Fitting a nanobody to a helix and loop surface of an endonuclease

This site on the target, an endonuclease, poses a mixed chemical problem. Tyrosine, leucine and proline offer nonpolar surface to cover, but they lie among glutamates, an arginine and other polar groups that are costly to take out of water without a partner. The binder, a nanobody, has to accommodate both.

Target sequence: MRFFCLHMHSLELCETLYAEFGPQHWWPGETPFEIIVGAVLTQNTAWSNVENAIANLKRARLLTPTKLARAPLSKIRAAIKPSGYYNQKALRIKKIAQYLAKNYGDDLTRFLSQPVCSLRHEVESWKGVGPETRDSILLYAAQKPVFVIDAYTVRVAGRMGMTDKRAYRELQAFFESSLPKNPRLFNEFHALLVHLGKNYCRKTKPLCASCPVKTRCRRRIRR

Starting nanobody: EVQLVESGGRLVRTGGSLRLSCAASGFIFSIFKMGWFRQAPGKEREVVAAIMLEVDLTWHADFVKGRFTISRDNAKNTVYLQMNSLKPEDTAVYYCAADVGFLYKPKPEAYNYWGQGTQVTVSS

This is the structural model for those sequences.
Amino acid sequence: MRFFCLHMHSLELCETLYAEFGPQHWWPGETPFEIIVGAVLTQNTAWSNVENAIANLKRARLLTPTKLARAPLSKIRAAIKPSGYYNQKALRIKKIAQYLAKNYGDDLTRFLSQPVCSLRHEVESWKGVGPETRDSILLYAAQKPVFVIDAYTVRVAGRMGMTDKRAYRELQAFFESSLPKNPRLFNEFHALLVHLGKNYCRKTKPLCASCPVKTRCRRRIRR
Amino acid sequence: EVQLVESGGRLVRTGGSLRLSCAASGFIFSIFKMGWFRQAPGKEREVVAAIMLEVDLTWHADFVKGRFTISRDNAKNTVYLQMNSLKPEDTAVYYCAADVGFLYKPKPEAYNYWGQGTQVTVSS
């Protein structure tokens, strides 16, 4: 049996979750700059808090590179307060806005259309942007075929026994080597994994009996 | 721009089968996802099925699962809806829709392009 495998393949998992959950409609945003700011704001906070912070920035008409770059730091902090860590985050998004406004203005087409290696190098230079935030910008704002690893990805992949890799780069390489290099597929699959991790494969008291992948899951759940 | 043309809607008996077709033309390689929707008189439009092109991931609404199947023909840029075990409740205008992906939208569930629709009538 050529494809007999004790581990569920990444594409099989994606197919199963899409068939079960359907389109996830992720990442919501009206502009790429909104997505870039959102990726920074979502650090260590729930998405609903990011939505509130983004709404405040929109009300204040700050959500462009030039407007955010010129805004007083105190005004930015007040707007993003719902996202938590707002002193650090306000400085980060203002610096990013200053960088983008200086080099690209408000039309980010040239920035986002760069080859993935060049774009990654620029985004890595931004203070306070780690691998998850970097790759979220590459995937969701720039539509590059870069798979995002988060806590849901690590938990689901580990518990299902898909791989013993847990380090960011190793787990990312595992998914990227086992999927077609398609940013729309990566976008959808990442959202489906979040859905699975939130509603079934929960950190505590997972709902394995009702889990749509229970028959293929190795249940490698640590106490 | 993308144009979508549905065909195949007609009158069929309860328990019958029908295949709808949606031919896409224009700037078609920008299309990420296609879907079938339906609207019965006096009701809101509802999603029936979706397919992610390139990778052939499919989804069907619960009210048609096991009866309807979305599929595609890459050579003809055509998406199908095979409709089996038809019921009078399936009577509606059926619409094909295309989503061109990461075009930033006010509503992430919105589709960019729509066909004009094809009538399906299921008689008792």

Numbering is sequential along each chain, with no antibody scheme. All structures and binding changes are computed, reflecting how a model rates each variant's interface, and none is measured. Each mutant is made from the baseline, the best design so far, and compared with it.

At the start, the binder's CDR2 lays M52, L57 and W59 around target Y18, with V55 against target L185. In CDR1, F32 rests on target R184. In CDR3, Y104 covers target E30, T31, P32 and I35 and hydrogen bonds to the backbone of target A141.

Mutant S30T, A50V, L57I, Y104F; predicted target binding is greatly diminished. The model cannot place it reliably, so there are no new contacts to read. Phenylalanine lacks the hydroxyl that presumably links binder Y104 to target A141, and the CDR2 substitutions bring beta-branched side chains near target Y18. Either could matter, though neither is tested alone.

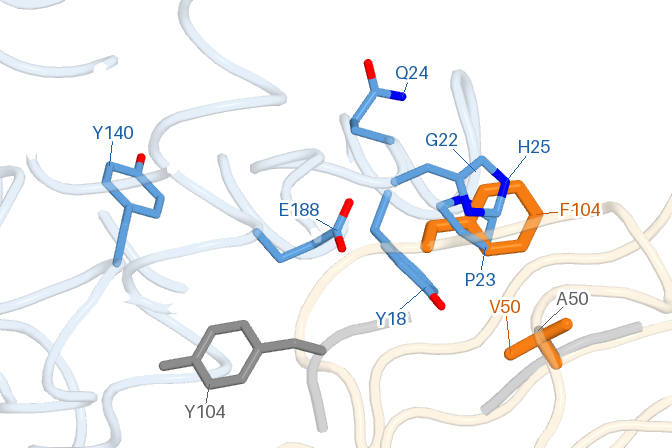
Y104F and A50V overlaid on the baseline pose, with old side chains in gray, new ones in orange and target residues, including Y18, P23 and H25, in blue. In every panel, a dashed line is a polar contact in that particular model; the text counts only contacts that most of the models share.

Carrying F32D, K33L, L57W and W59Y, the binder is predicted to bind far worse than the baseline. No dependable complex emerges. A carboxylate replaces the ring that rests on target R184, while binder positions 57 and 59 change size beside target Y18. Disrupted packing is plausible, but the blame cannot be divided.

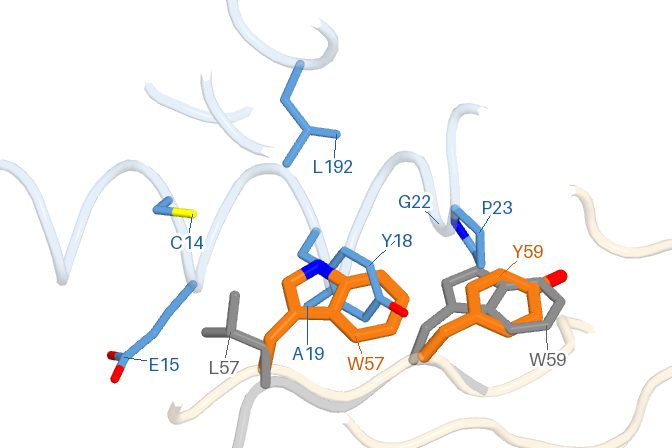
L57W and W59Y on the baseline pose, with target E15, Y18, A19 and P23.

L57R alone is likely a large setback for modelled binding. This CDR2 leucine lies against target E15 and Y18, and with arginine the binding pose becomes uncertain. The nearby glutamate does not appear to compensate, perhaps because a long, charged side chain is hard to accommodate against this helix.

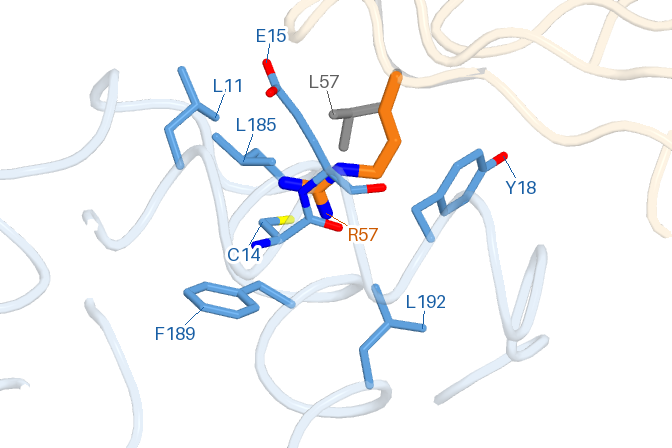
L57R on the baseline pose, with target C14, E15, Y18 and L185.

Mutant I31V, W59P, Y104R, E109D; computed binding falls sharply. The complex is too uncertain to inspect. Proline removes the binder's indole from target Y18, A19, G22 and P23 and may distort its own strand, while arginine puts a charge where tyrosine covers target P32 and I35. Both are possible causes.

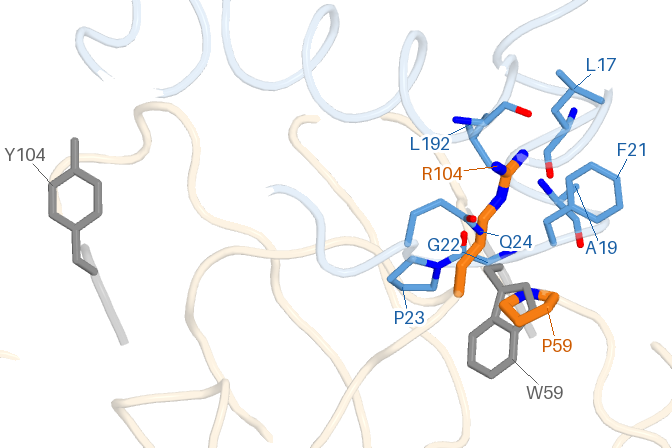
Y104R and W59P on the baseline pose, with target A19, F21, G22 and P23.

Carrying A50R, L57H, W59L and E109D, the binder is expected to bind much more weakly than the baseline. It finds no convincing placement. Binder A50 in CDR2 only grazes target Y18 and P23, so arginine may crowd that spot, and leucine at 59 offers less surface than tryptophan. The starting design remains the baseline.

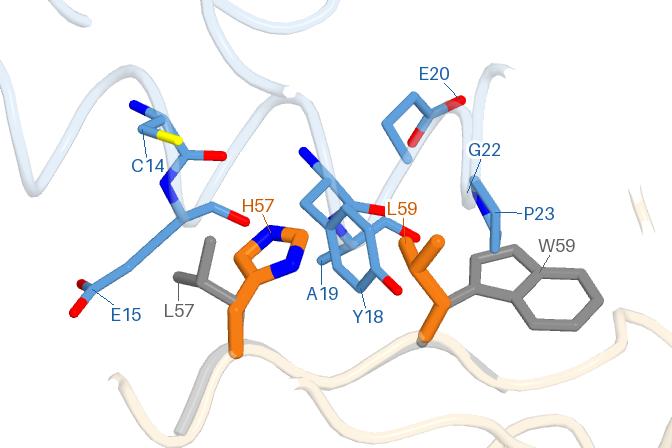
W59L and L57H on the baseline pose, with target E15, Y18, G22 and P23.

K33D is likely a large improvement in predicted binding. The CDR1 lysine only brushes target Y18, P23 and H25, whereas aspartate forms a salt bridge with target R184. Reversing the charge near that arginine probably explains the gain. Elsewhere, binder A50 settles against target P23, while binder Y104 and P108 lose their packing on target E30 and P28, respectively. K33D enters the baseline.

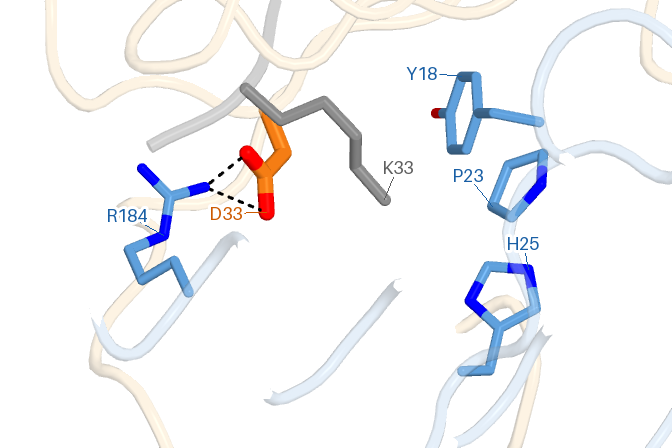
K33D with target Y18, P23, H25 and R184.

Mutant I31M, L57N, F102D; modelled binding is greatly diminished. No reliable pose remains. Asparagine puts a small polar amide where leucine covers target C14, E15 and Y18, and aspartate adds charge at a CDR3 position that has a backbone hydrogen bond with target Q143. Binder I31 only skims target R184, making it a less obvious suspect.

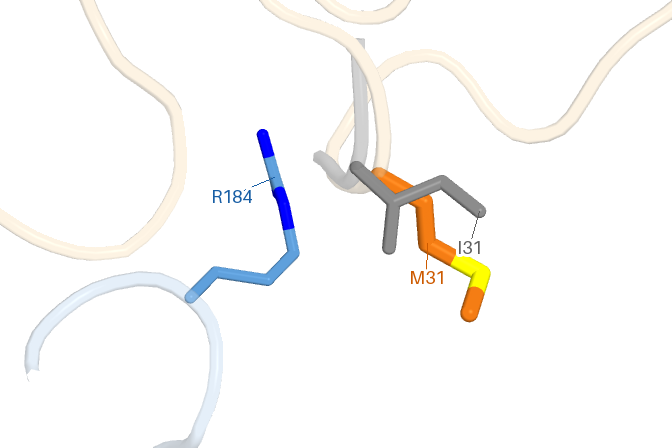
I31M on the baseline pose, with target R184.

Carrying E54V, F102Y, L103H and K107P, the binder is predicted to bind better than the baseline. In CDR2, position 54 gives up a hydrogen bond to target N182 and a salt bridge with target R184, and instead packs against N182. In CDR3, Y102 leans on target Q143 in place of the backbone hydrogen bond, P107 gains contact with target H25, and H103 has no steady partner. Binder D33 may make a second acid near the arginine dispensable, but no substitution can be credited alone. All four are carried forward.

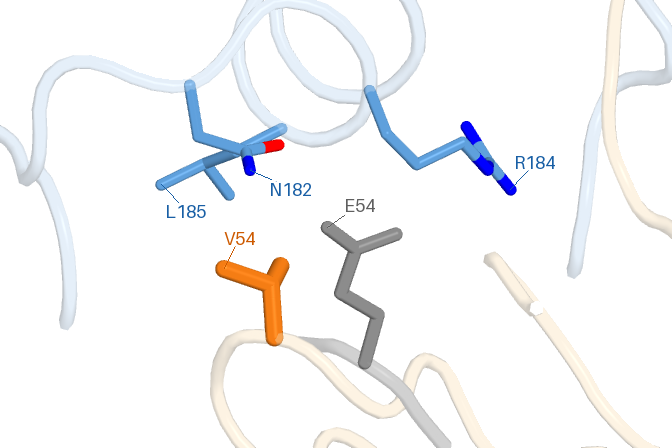
E54V with target N182, R184 and L185.

The combination A50V, W59Y, Y104T, Y111T is likely a wash for computed binding. Binder Y59 keeps tryptophan's contacts with target Y18, G22 and P23 and adds F21, suggesting that another aromatic ring can serve. Binder V50 loses the packing on target P23. The two CDR3 tyrosines touch the target only lightly in this baseline, so there may be little to lose. The baseline stands.

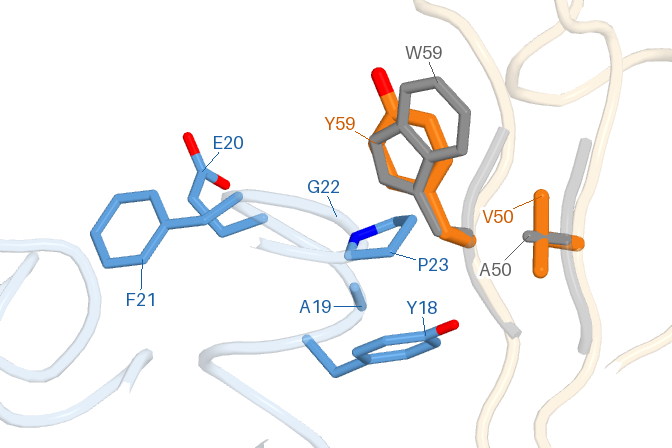
W59Y and A50V with target Y18, F21, G22 and P23.

Mutant G101K, Y104K, P106G; predicted target binding is enhanced. Within CDR3, K101 gains contact with target Q143, K104 lies against target E30, and G106 has no steady partner. The pose shifts, and binder Y102 leaves Q143 for the target patch of E30, T31, P32 and I35, hydrogen bonding to the A141 backbone as binder Y104 originally did. Binder F32 reaches target Q143 and binder V54 reaches target R184, although binder D33 now sits near the like charge of target E188. Lysine may suit this acidic neighborhood and glycine may let the loop rearrange, but their effects are not separated. All three join the baseline.

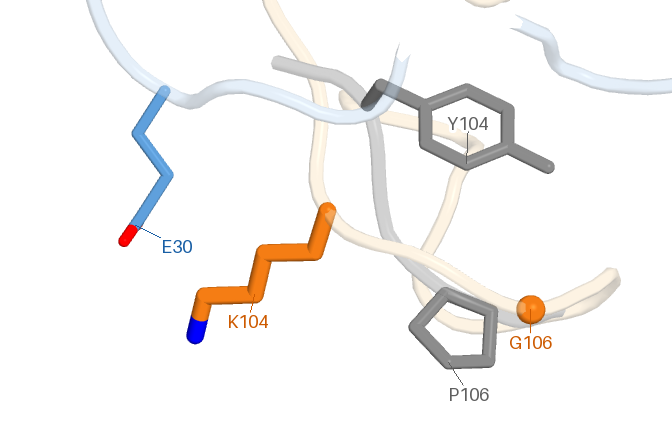
Y104K and P106G with target E30, the earlier binder overlaid on the mutant's pose.

Carrying F32M, A50S, L57R and Y102N, the binder is expected to bind far worse than the baseline. The model settles on no trustworthy complex. Asparagine removes the ring that covers target P32 and I35, but L57R was already damaging alone and could be enough to account for the loss.

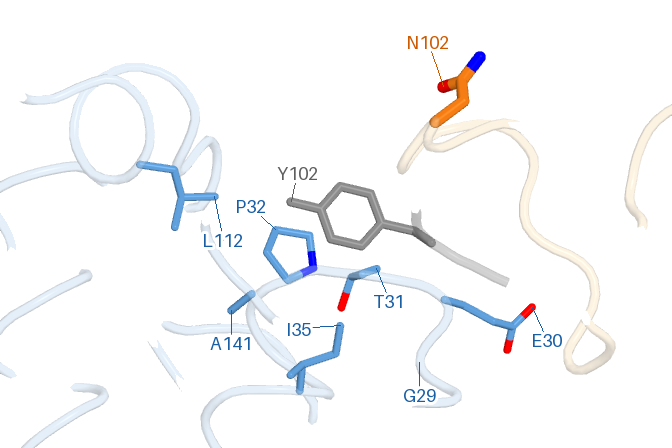
Y102N on the baseline pose, with target E30, T31, P32, I35 and A141.

D56G is likely neutral for predicted binding. Neither aspartate nor glycine at this CDR2 position holds a steady contact with the target, which fits the lack of effect. The baseline keeps D56.

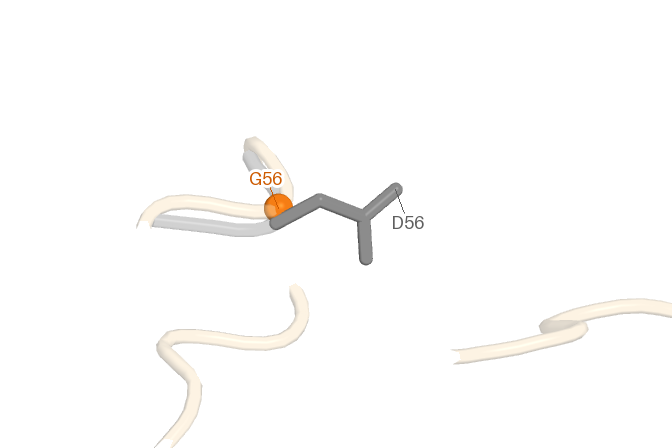
D56G, with no target residue near enough to draw.

Mutant F32L, A50S, I51L, Y102A; computed binding is preserved. Binder A102 gives up tyrosine's packing and hydrogen bond, and the pose shifts. Binder L32 still meets target R184, binder S50 hydrogen bonds to target Y18, and binder D33 is no longer close to target E188. Binder M52 and V55 gain contact with target R184 and L11, respectively. These gains may offset the missing ring, which is dispensable in this combination. Nothing is carried forward.

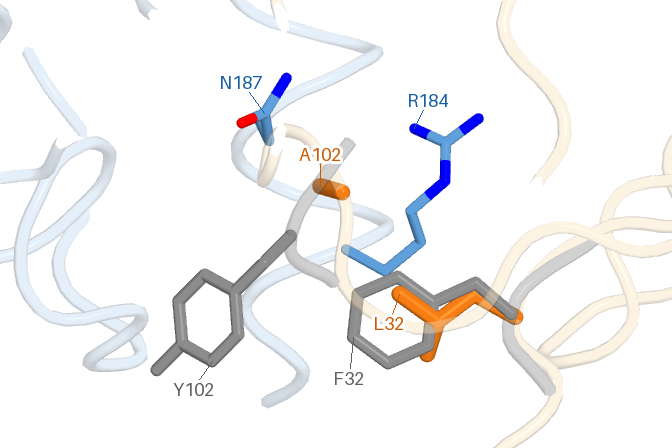
Y102A and F32L with target R184 and N187, the earlier binder overlaid on the mutant's pose.

Carrying L57H, the binder is predicted to bind like the baseline. Histidine retains leucine's contacts with target C14, E15 and Y18 and reaches target L11, while binder V54 picks up target L185. A compact, largely neutral ring apparently fits where arginine does not, though the added contacts bring no clear benefit. Leucine stays.

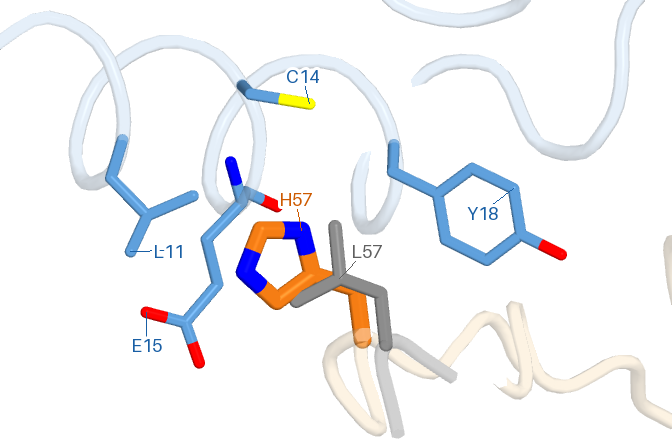
L57H with target L11, C14, E15 and Y18.

K101I is likely a wash for modelled binding. Both side chains rest against target Q143, suggesting that this CDR3 contact does not depend on a positive charge. The baseline retains lysine.

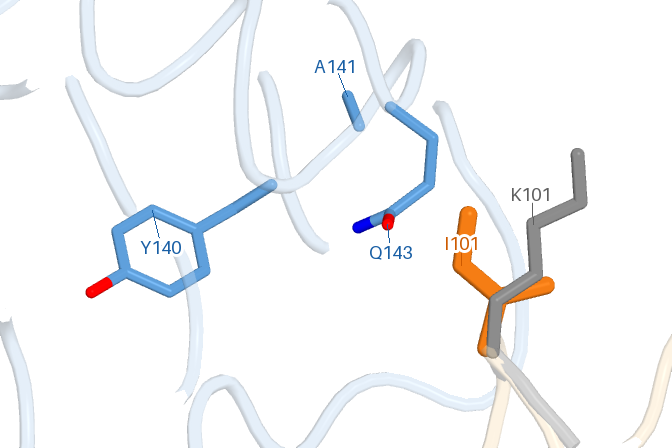
K101I with target Y140, A141 and Q143.

Mutant D33N, V55L, W59R, D99S; predicted binding drops steeply. The binder can no longer be placed with confidence. The substitutions remove the charge that pairs with target R184, enlarge the side chain against target L185, replace the indole over target Y18 and P23, and take away the CDR3 aspartate that hydrogen bonds to target H25. Any of these may contribute, and none is kept.

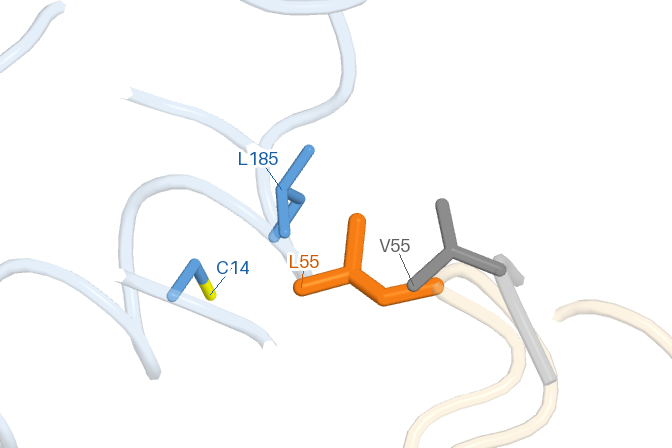
V55L on the baseline pose, with target C14 and L185.

The best design overall carries K33D, E54V, G101K, F102Y, L103H, Y104K, P106G and K107P. It is predicted to bind far better than the start, and its interface is modelled with confidence.

Final nanobody: EVQLVESGGRLVRTGGSLRLSCAASGFIFSIFDMGWFRQAPGKEREVVAAIMLVVDLTWHADFVKGRFTISRDNAKNTVYLQMNSLKPEDTAVYYCAADVKYHKKGPPEAYNYWGQGTQVTVSS

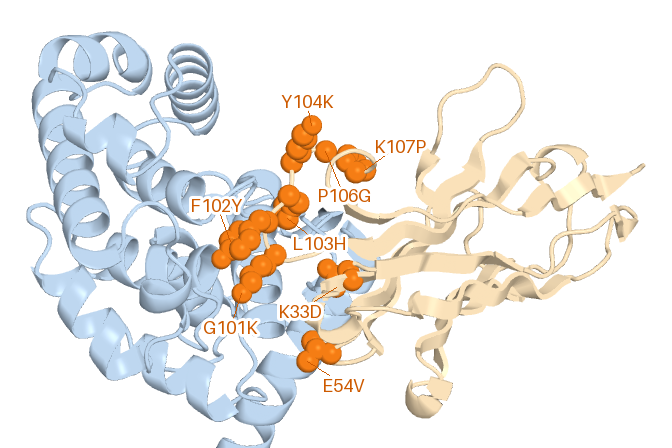
The whole final complex, with the target in pale blue, the binder in pale orange and side chains that differ from the start as orange spheres.

Against this target, the predictions favor an aspartate at binder position 33 to pair with target R184, the only gain traced to a single substitution. They also favor uncharged CDR2 packing around target Y18, P23 and L185, supplied by binder A50, M52, V55, L57 and W59. Position 57 accepts leucine or histidine, and position 59 appears to want an aromatic ring, with tyrosine tolerated in one combination.

CDR3 has more latitude. In the favored arrangement, binder Y102 covers the target patch around P32, binder D99 and H103 engage target H25, and H103 forms a backbone hydrogen bond with target G29. Binder K104 lies against target E30, and binder K105 forms a salt bridge with target E51, while position 101 takes lysine or isoleucine. The clearest thing to avoid is arginine at binder position 57. On the weaker evidence of combined substitutions, the predictions also disfavor removing the aromatic ring at 59 or the negative charge at 33.